User: The target is a DUF507 domain-containing protein from the Nitrospinae/Tectomicrobia group.

Target sequence: MRIQKELIDRIAKKTVRSLIENNFIIWDDRPEKLEAIIHEIITEDLMVEDRLNEEVKMLLESRTKDYERDMMDYGRVFQMVKSKLVRERGLIL

Starting nanobody: QVKLQESGGGLVQPGGSLRLSCASSVPLSSLLIIGWYRQAPGKQRELVAGIIVEVYIEYADSVKGRFTISRDDAKNTVFLQMNSLTTEDTAVYYCNALTVRRYGTEDYWGQGTQVTVSS

Folding the sequences together gives this model.
């Protein structure tokens, strides 16, 4: 994960405070429940790239031979596959 | 949906050559991977040759130096030139394309074309 869990917690807490203090939302429950929801949203958004990288890795491992992958060619092909998935799915990374 | 149509199979003597064609209903640039598999009777389907992201070409070890994959982007067609054929190359040859989906990928297959190498 690109950002440590502690930073995500701080962002979630700050976001909840800002939303409530500026009257953007009315939250009628413990603020920790909203913080957990926001924490999960941020975590899932950041994990999109990690999941994408794993998908590309698995796809290439299934479609190429281990002993024919060299460092330069593999890296270039990896980025081209990743870029195509990003474009076709409309992802923001 | 991607539709793939193979052609060019047939009967050929050992040492002969054949050229397979696979016409795609979509531009080849829209495909993540396009290539050829084959399946001999009683055997599992195996990769013969593939083009990944238009630039990286993979061949099965058993066909390297004898088979060449190529493409004509203007005709949305991929070719497999098969030279120095042996009886071990006898199989149904399938065109395969891989596309991107929102979640995962999807394979498309042609109906196959029979290649028979026999004296």
């Amino acid at each position: 994960m690109r950002i440590q869990k502690e930073l995500i917690d701080r962002i979630a807490k700050k976001t909840v405070r800002s939303l409530i203090e500026n009257n953007f939302i009315i939250w009628d429950d413990r603020p920790e429940k909203l913080e957990a929801i926001i924490h999960e949203i941020i975590t899932e958004d950041l994990m999109v790239e990690d999941r994408l990288n794993e998908e590309v890795k698995m796809l290439l491992e299934s479609r190429t031979k281990d002993y024919e992958r060299d460092m330069m060619d593999y890296g270039r092909v990896f980025q081209m596959v990743k870029s195509k998935l990003v474009r076709e799915r409309g992802l923001i990374l | 949906q991607v539709k793939l149509q193979e052609s060019g199979g047939g009967l050929v003597q050992p040492g002969g050559s054949l050229r397979l064609s696979c016409a795609s209903s979509v531009p080849l640039s829209s495909l993540l991977i396009i290539g050829w598999y084959r399946q001999a009777p009683g055997k599992q389907r195996e990769l013969v040759a593939g083009i990944i992201v238009e630039v990286y070409i993979e061949y099965a070890d058993s066909v390297k130096g004898r088979f060449t994959i190529s493409r004509d982007d203007a005709k949305n067609t991929v070719f497999l030139q098969m030279n120095s054929l042996t009886t071990e190359d006898t199989a149904v040859y399938y065109c395969n394309a891989l596309t991107v989906r929102r979640y995962g990928t999807e394979d498309y297959w042609g109906q196959g074309t029979q290649v028979t190498v026999s004296s």

Expert: All structures and binding effects here are computational predictions, with no experimental measurements behind them.

User: Numbering each chain sequentially, the nanobody's Ile33 in CDR1 rests against target Arg63. What does I33P do?

Expert: Predicted affinity falls sharply, and the candidate has no reliable binding pose. Proline restricts the backbone and removes an amide hydrogen, so it may distort CDR1 as well as lose isoleucine's contact. The starting design remains the reference.

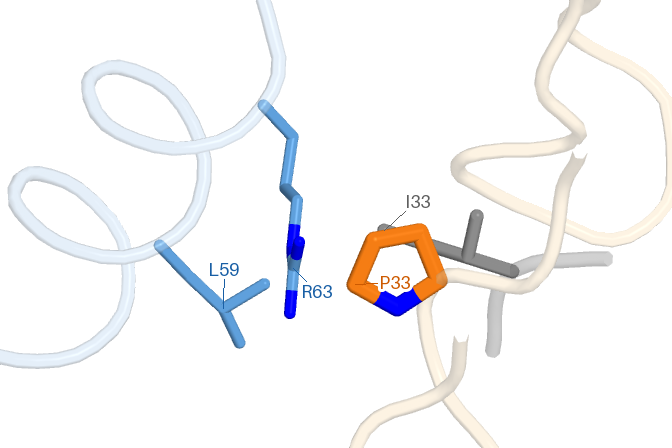
I33P near target Leu59 and Arg63, with the old side chain gray, the new one orange and target residues blue. Throughout, dashed lines are the polar contacts of just the one model drawn; the discussion ignores those that don't recur across predictions.

User: In CDR2, Val53 touches target Met80 and Val81, and Tyr59 hydrogen-bonds through its backbone to target Lys65. What about V53Y with Y59K?

Expert: The pair lowers predicted affinity and is dropped. The model cannot place this candidate with confidence. Tyrosine may be too large for valine's spot on the helix, or the new lysine may repel target Lys65, but the two effects cannot be separated.

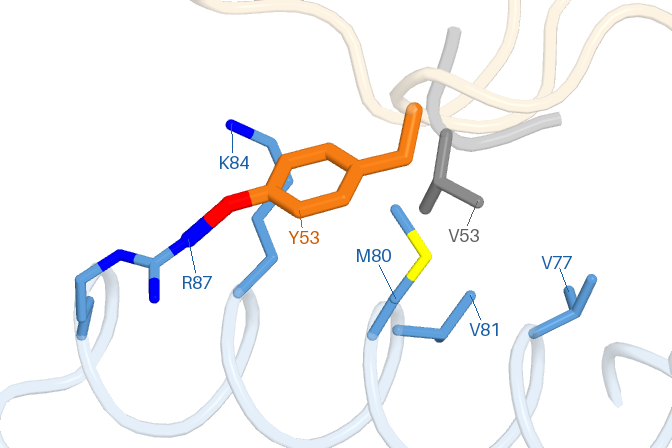
V53Y beside target Val77, Met80, Val81, Lys84 and Arg87.

User: Arg102 in CDR3 makes a backbone hydrogen bond to target Arg89. How does R102L fare?

Expert: Predicted affinity is about the same, so the reference stays. Leucine keeps the bond, which needs no particular side chain, and the nanobody's Asn96 gains one to target Arg63. Arginine's charge seems dispensable here.

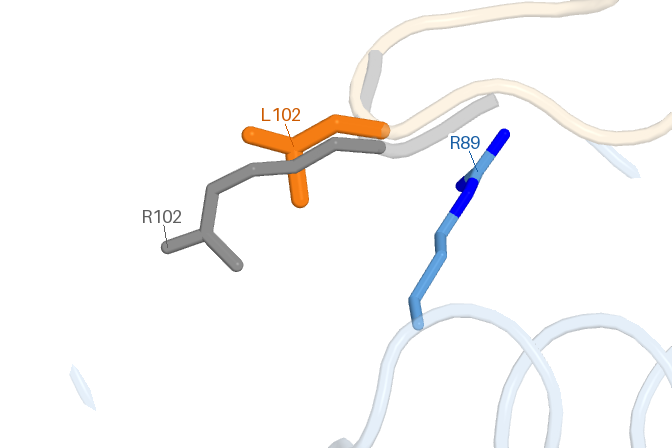
R102L next to target Arg89.

User: Back at Ile33, which lies against target Arg63, what happens with I33N?

Expert: There is a large fall in predicted affinity, with no trustworthy pose, and the mutation is discarded. Asparagine is shorter and polar. Together with the proline result, this suggests the position needs a sizeable hydrophobic side chain on an ordinary backbone.

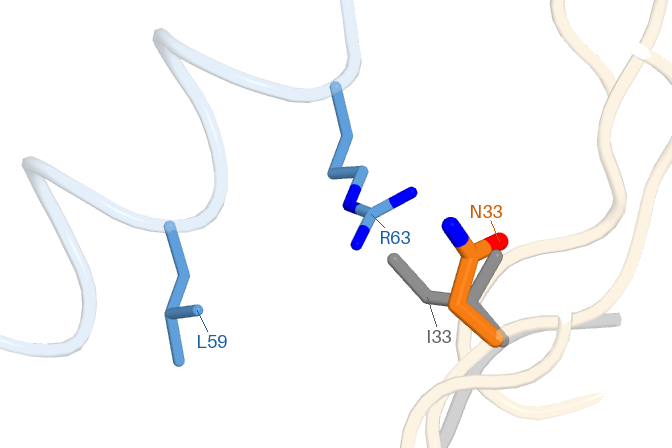
I33N with target Leu59 and Arg63.

User: Leu32 in CDR1 contacts target Val81, Lys84 and Leu85, while Val100 in CDR3 contacts target Leu85, Glu88 and Arg89. What do L32K and V100I do together?

Expert: Predicted affinity falls steeply, and neither is kept. The binding arrangement becomes uncertain. Lysine would put a positive charge on a hydrophobic patch beside target Lys84, a plausible cause, though the larger isoleucine could also contribute.

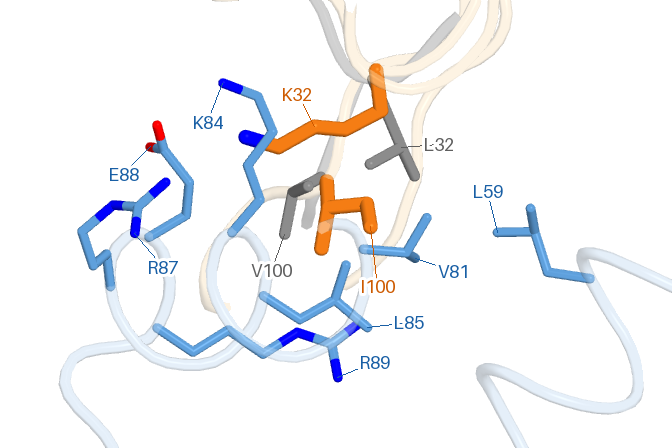
L32K and V100I, overlaid on the earlier pose, among target Leu59, Val81, Lys84, Leu85, Glu88 and Arg89.

User: And L32F alone, against that same patch of target Val81, Lys84 and Leu85?

Expert: This candidate is set aside too, as predicted affinity falls a long way and no convincing complex emerges. Phenylalanine is hydrophobic, but its broad, rigid ring probably does not fit the space.

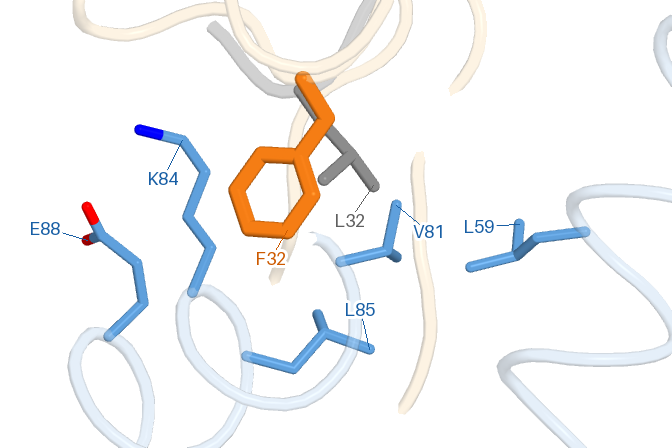
L32F near target Leu59, Val81, Lys84, Leu85 and Glu88.

User: What about L32I at that patch?

Expert: Predicted affinity rises, and this candidate becomes the reference. Ile32 keeps target Val81 and Leu85, gives up Lys84 and reaches Leu59. Isoleucine is leucine's size but branches closer to the backbone, which seems to suit this hydrophobic cluster without adding bulk or charge.

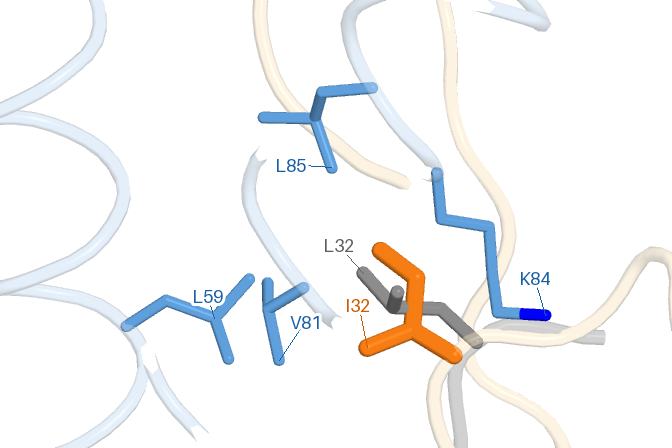
L32I among target Leu59, Val81, Lys84 and Leu85.

User: In this reference, Val53 touches target Met80, Val81 and Lys84, and its neighbor Glu54 forms a salt bridge with that lysine. What follows from V53L and E54Q?

Expert: A large fall in predicted affinity follows, so both are dropped. No dependable pose is found. Glutamine lacks the charge for a salt bridge, and leucine may crowd the helix, but either could be responsible.

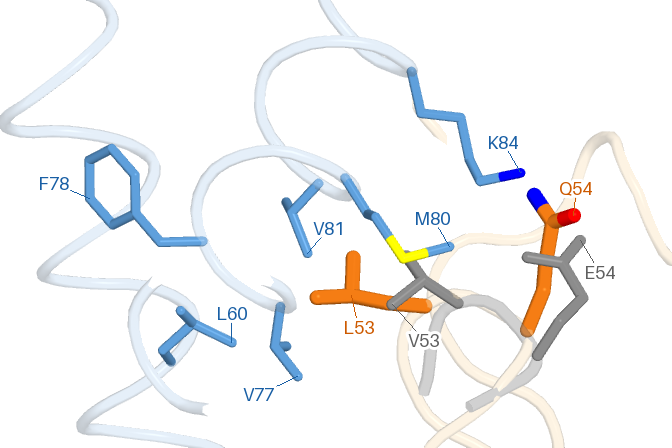
V53L and E54Q, laid onto the earlier pose, with target Val77, Met80, Val81 and Lys84 among the residues drawn.

User: Ile52 in CDR2 only grazes target Leu60, Thr64, Val77 and Val81. What is the effect of I52D?

Expert: Predicted affinity falls heavily, the pose becomes unreliable, and the reference holds. Even with light contacts, these surroundings are mostly nonpolar. Aspartate would likely have to shed water there with no opposite charge to compensate.

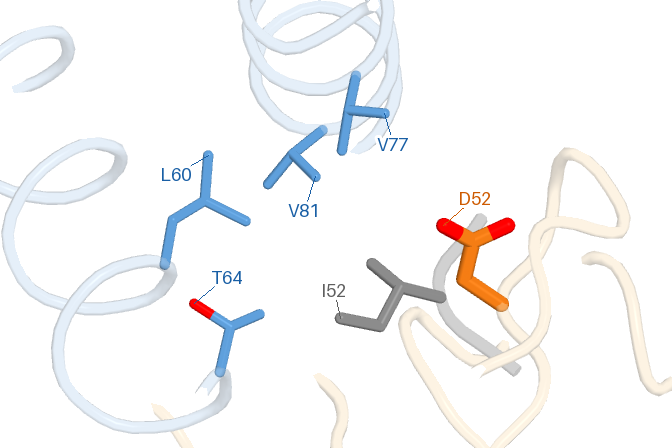
I52D, superimposed on the earlier pose, facing target Leu60, Thr64, Val77 and Val81.

User: Arg102 has its backbone bond to target Arg89, and Tyr103 just brushes the same residue. How about R102T with Y103F?

Expert: Predicted affinity hardly moves, and the pair is not carried forward. Thr102 retains the bond and Phe103 the faint contact, while the nanobody's Tyr56 loses touch with target Thr64. Neither the arginine's charge nor the tyrosine's hydroxyl appears to matter much.

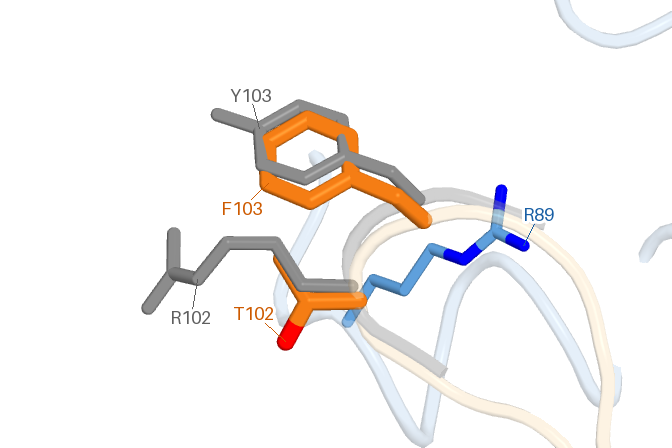
R102T and Y103F beside target Arg89.

User: Tyr103 lightly touches target Arg89, and Gly104 hydrogen-bonds to it through the backbone. What do Y103I and G104R give?

Expert: They give a steep fall in predicted affinity and no credible pose, so neither stays. Replacing glycine may strain the loop, and arginine would bring a like charge near target Arg89. Losing the ring at nanobody position 103 could matter too.

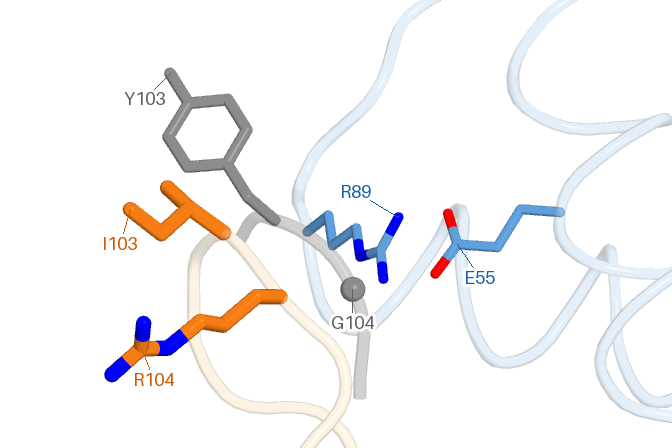
Y103I and G104R near target Glu55 and Arg89.

User: Leu98 in CDR3 sits against target Leu59 and Arg63, and Arg102 bonds through its backbone to target Arg89. What about L98S plus R102A?

Expert: Predicted affinity falls greatly, and the reference is unchanged. Ser98 hydrogen-bonds to target Arg63 but leaves Leu59, and Ala102 only skims target Arg89. Among other shifts, Ile32 loses target Leu85 and Glu54 loses its salt bridge. Since position 102 tolerates leucine and threonine, lost hydrophobic bulk at 98 is the likelier cause, though it is not isolated.

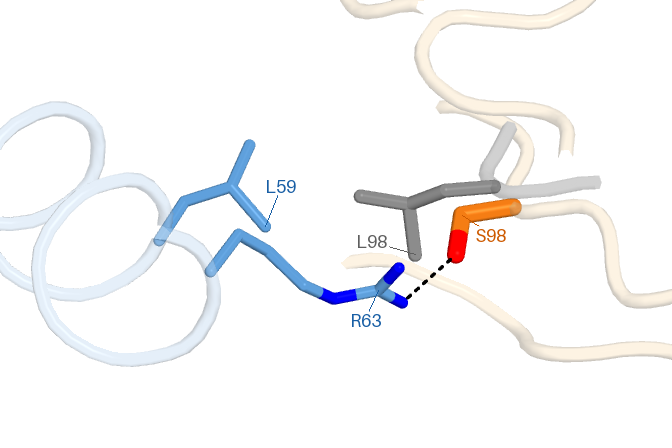
L98S with target Leu59 and Arg63.

User: What does G104L do by itself to the glycine whose backbone binds target Arg89?

Expert: On its own it causes a large fall in predicted affinity and is rejected. The nanobody has no well-defined placement. Leucine is uncharged, so repulsion cannot explain both substitutions here. More likely the loop needs glycine's small size or backbone freedom.

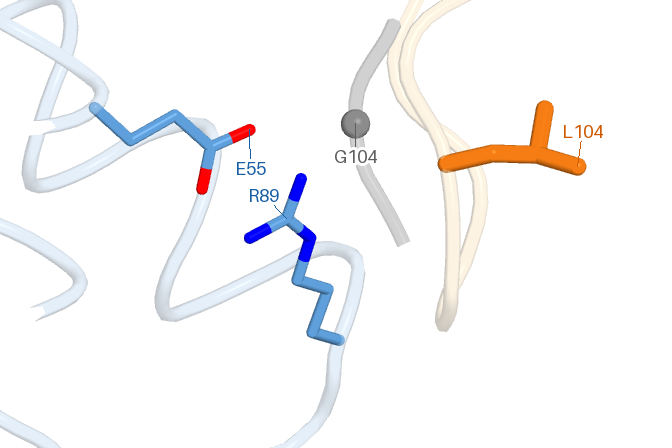
G104L, laid over the earlier pose, near target Glu55 and Arg89.

User: Val55 in CDR2 touches target Met80, and Leu98 touches target Leu59 and Arg63. How do V55F and L98V turn out?

Expert: Predicted affinity falls sharply, so both are left behind. Phe55 spreads across target Arg76, Val77 and Met80, but Val98 keeps only a weak contact with target Arg63. Glu54's salt bridge and Glu58's bond to target Lys65 also disappear. Shortening Leu98 again looks costly, although the new ring might instead be shifting CDR2.

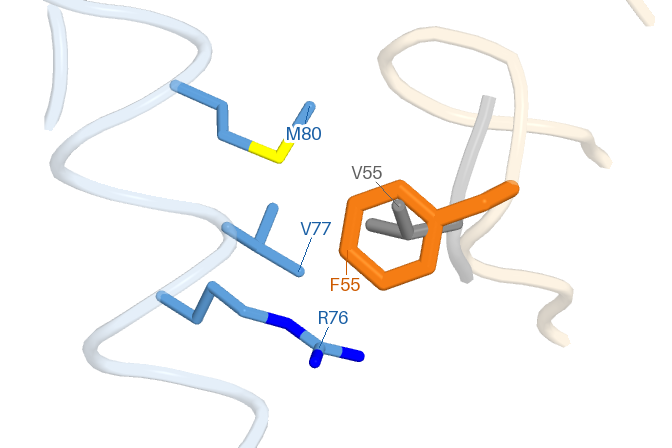
V55F against target Arg76, Val77 and Met80.

User: Glu54 pairs with target Lys84. What happens with E54V alone?

Expert: The candidate is dropped after a large fall in predicted affinity, with its pose unresolved. Valine cannot form the salt bridge. This single mutation points to a need for the negative charge, which also fits the earlier result involving glutamine.

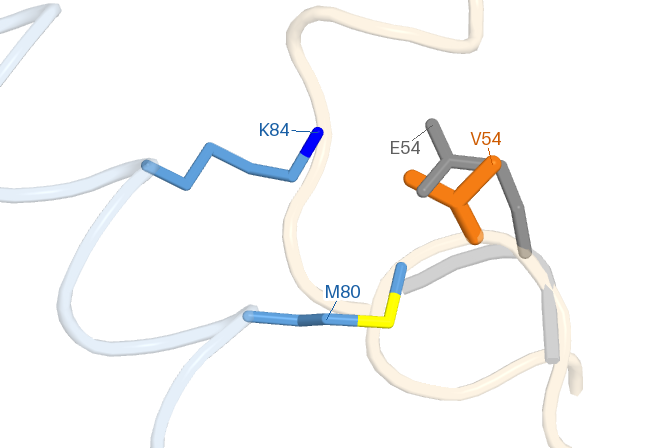
E54V, overlaid on the earlier pose, beside target Met80 and Lys84.

User: Glu58 in CDR2 hydrogen-bonds to the backbone of target Lys65, and Arg102 uses its own backbone to bind target Arg89. What about E58L with R102L?

Expert: Together they raise predicted affinity, making this the new reference. Leu58 trades the hydrogen bond for contact with target Thr64 and Glu68. Leu102 keeps its bond and also lies against target Arg89. Tyr56 leaves target Thr64 and hydrogen-bonds to the backbone of target Glu68.

R102L alone made little difference on the starting design, so E58L probably contributes, perhaps by removing a negative charge near target Glu68. It is never tried separately, however.

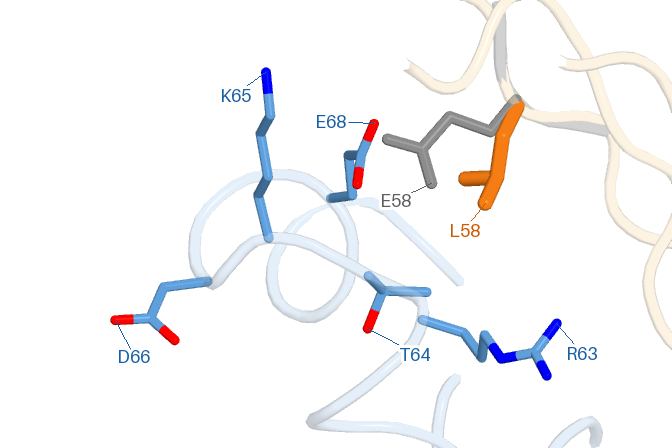
E58L near target Arg63, Thr64, Lys65, Asp66 and Glu68.

User: Val100 now contacts target Lys84, Leu85, Glu88 and Arg89. What does V100P do?

Expert: Predicted affinity rises, and the reference takes on the proline. Pro100 touches just target Leu85 and Glu88, while Ile32 picks up target Lys84. The contacts alone do not explain the gain. Proline may stiffen CDR3 in a shape suited to binding while staying compact and nonpolar.

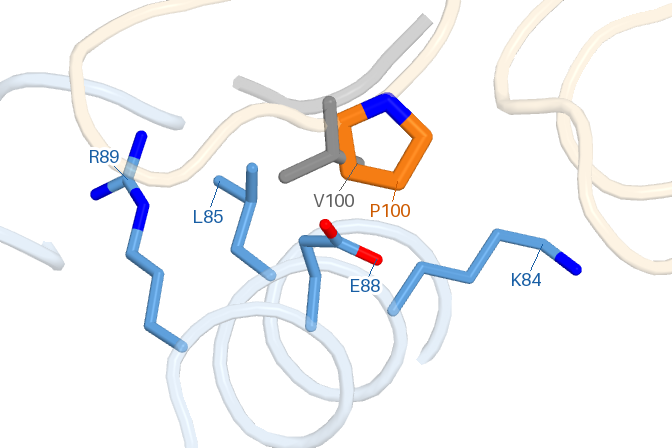
V100P beside target Lys84, Leu85, Glu88 and Arg89.

User: Ile33 rests on target Arg63, and Tyr56 touches target Met72 while bonding to the backbone of target Glu68. How do I33L and Y56F compare?

Expert: Predicted affinity is essentially level, so the reference is retained. Leu33 preserves the contact with target Arg63. Phe56 loses the hydrogen bond but lies against target Glu68 and Met72, and contact with target Lys84 passes from Ile32 to Pro100. Unless opposing effects cancel, a similar hydrophobic residue suffices at 33 and the hydroxyl at 56 is optional.

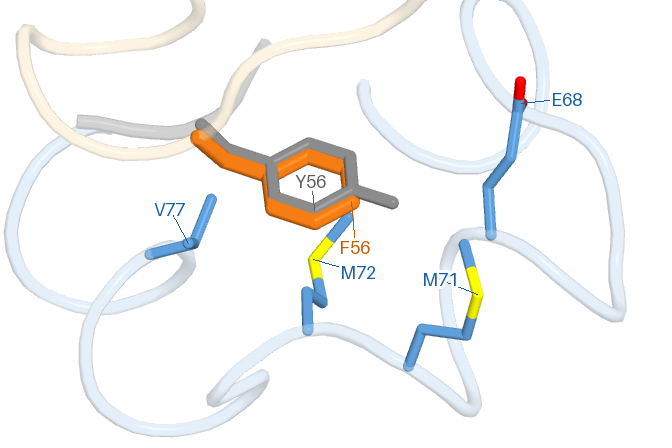
Y56F among target Glu68, Met71, Met72 and Val77.

User: Arg101 in CDR3 makes a backbone hydrogen bond to target Arg89. What about R101K?

Expert: There is no appreciable change in predicted affinity, and Arg101 stays. Lysine keeps both the backbone bond and the positive charge, which probably explains the similar result.

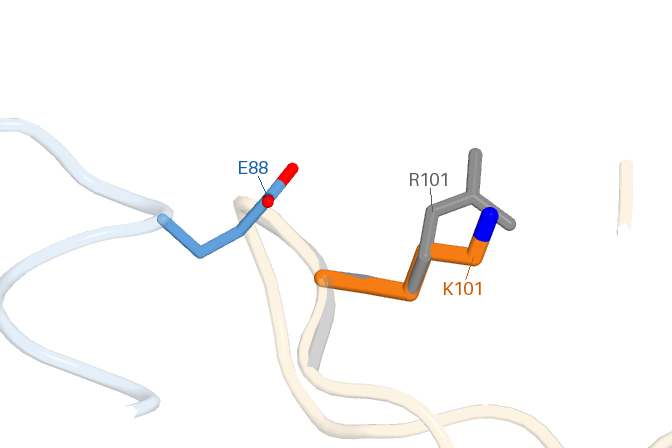
R101K near target Glu88.

User: Which design is best overall?

Expert: It is the reference carrying L32I, E58L, V100P and R102L. Its predicted affinity is far above the starting design's, although confidence in the modelled interface is only moderate.

Final nanobody: QVKLQESGGGLVQPGGSLRLSCASSVPLSSLIIIGWYRQAPGKQRELVAGIIVEVYILYADSVKGRFTISRDDAKNTVFLQMNSLTTEDTAVYYCNALTPRLYGTEDYWGQGTQVTVSS

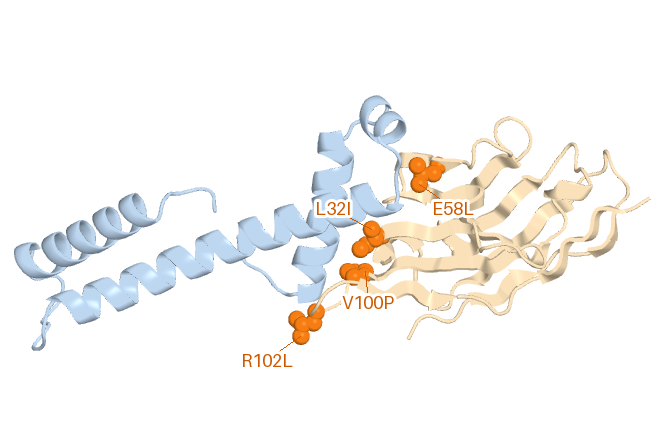
The whole final complex, with the target pale blue, the nanobody pale orange and side chains that differ from the start as orange spheres.

User: What does this target want from a binder?

Expert: The predictions favor closely fitted aliphatic side chains against its helices. The nanobody's Ile32 meets target Leu59, Val81 and Lys84, and Val53 covers target Val77, Met80, Val81 and Lys84. Leu98 meets target Leu59 and Arg63, with isoleucine or leucine at nanobody position 33 also against that arginine. Leucine at 58 suits target Thr64 and Glu68, and proline at 100 suits target Leu85 and Glu88.

Among polar contacts, the best supported are Glu54's salt bridge to target Lys84 and the CDR3 backbone bonds to target Arg89, where glycine at 104 is favored and position 102 is more permissive. The nanobody's Asp61 and Asp107 also pair with target Lys65 and Arg63, respectively, but are never varied.

The predictions argue against an aromatic ring at nanobody position 32, proline or asparagine at 33, a negative charge at 52, losing the charge at 54, and a large side chain at 104. Lysine at 32, larger residues at 53 and smaller ones at 98 also look unfavorable, though that evidence comes only from paired mutations.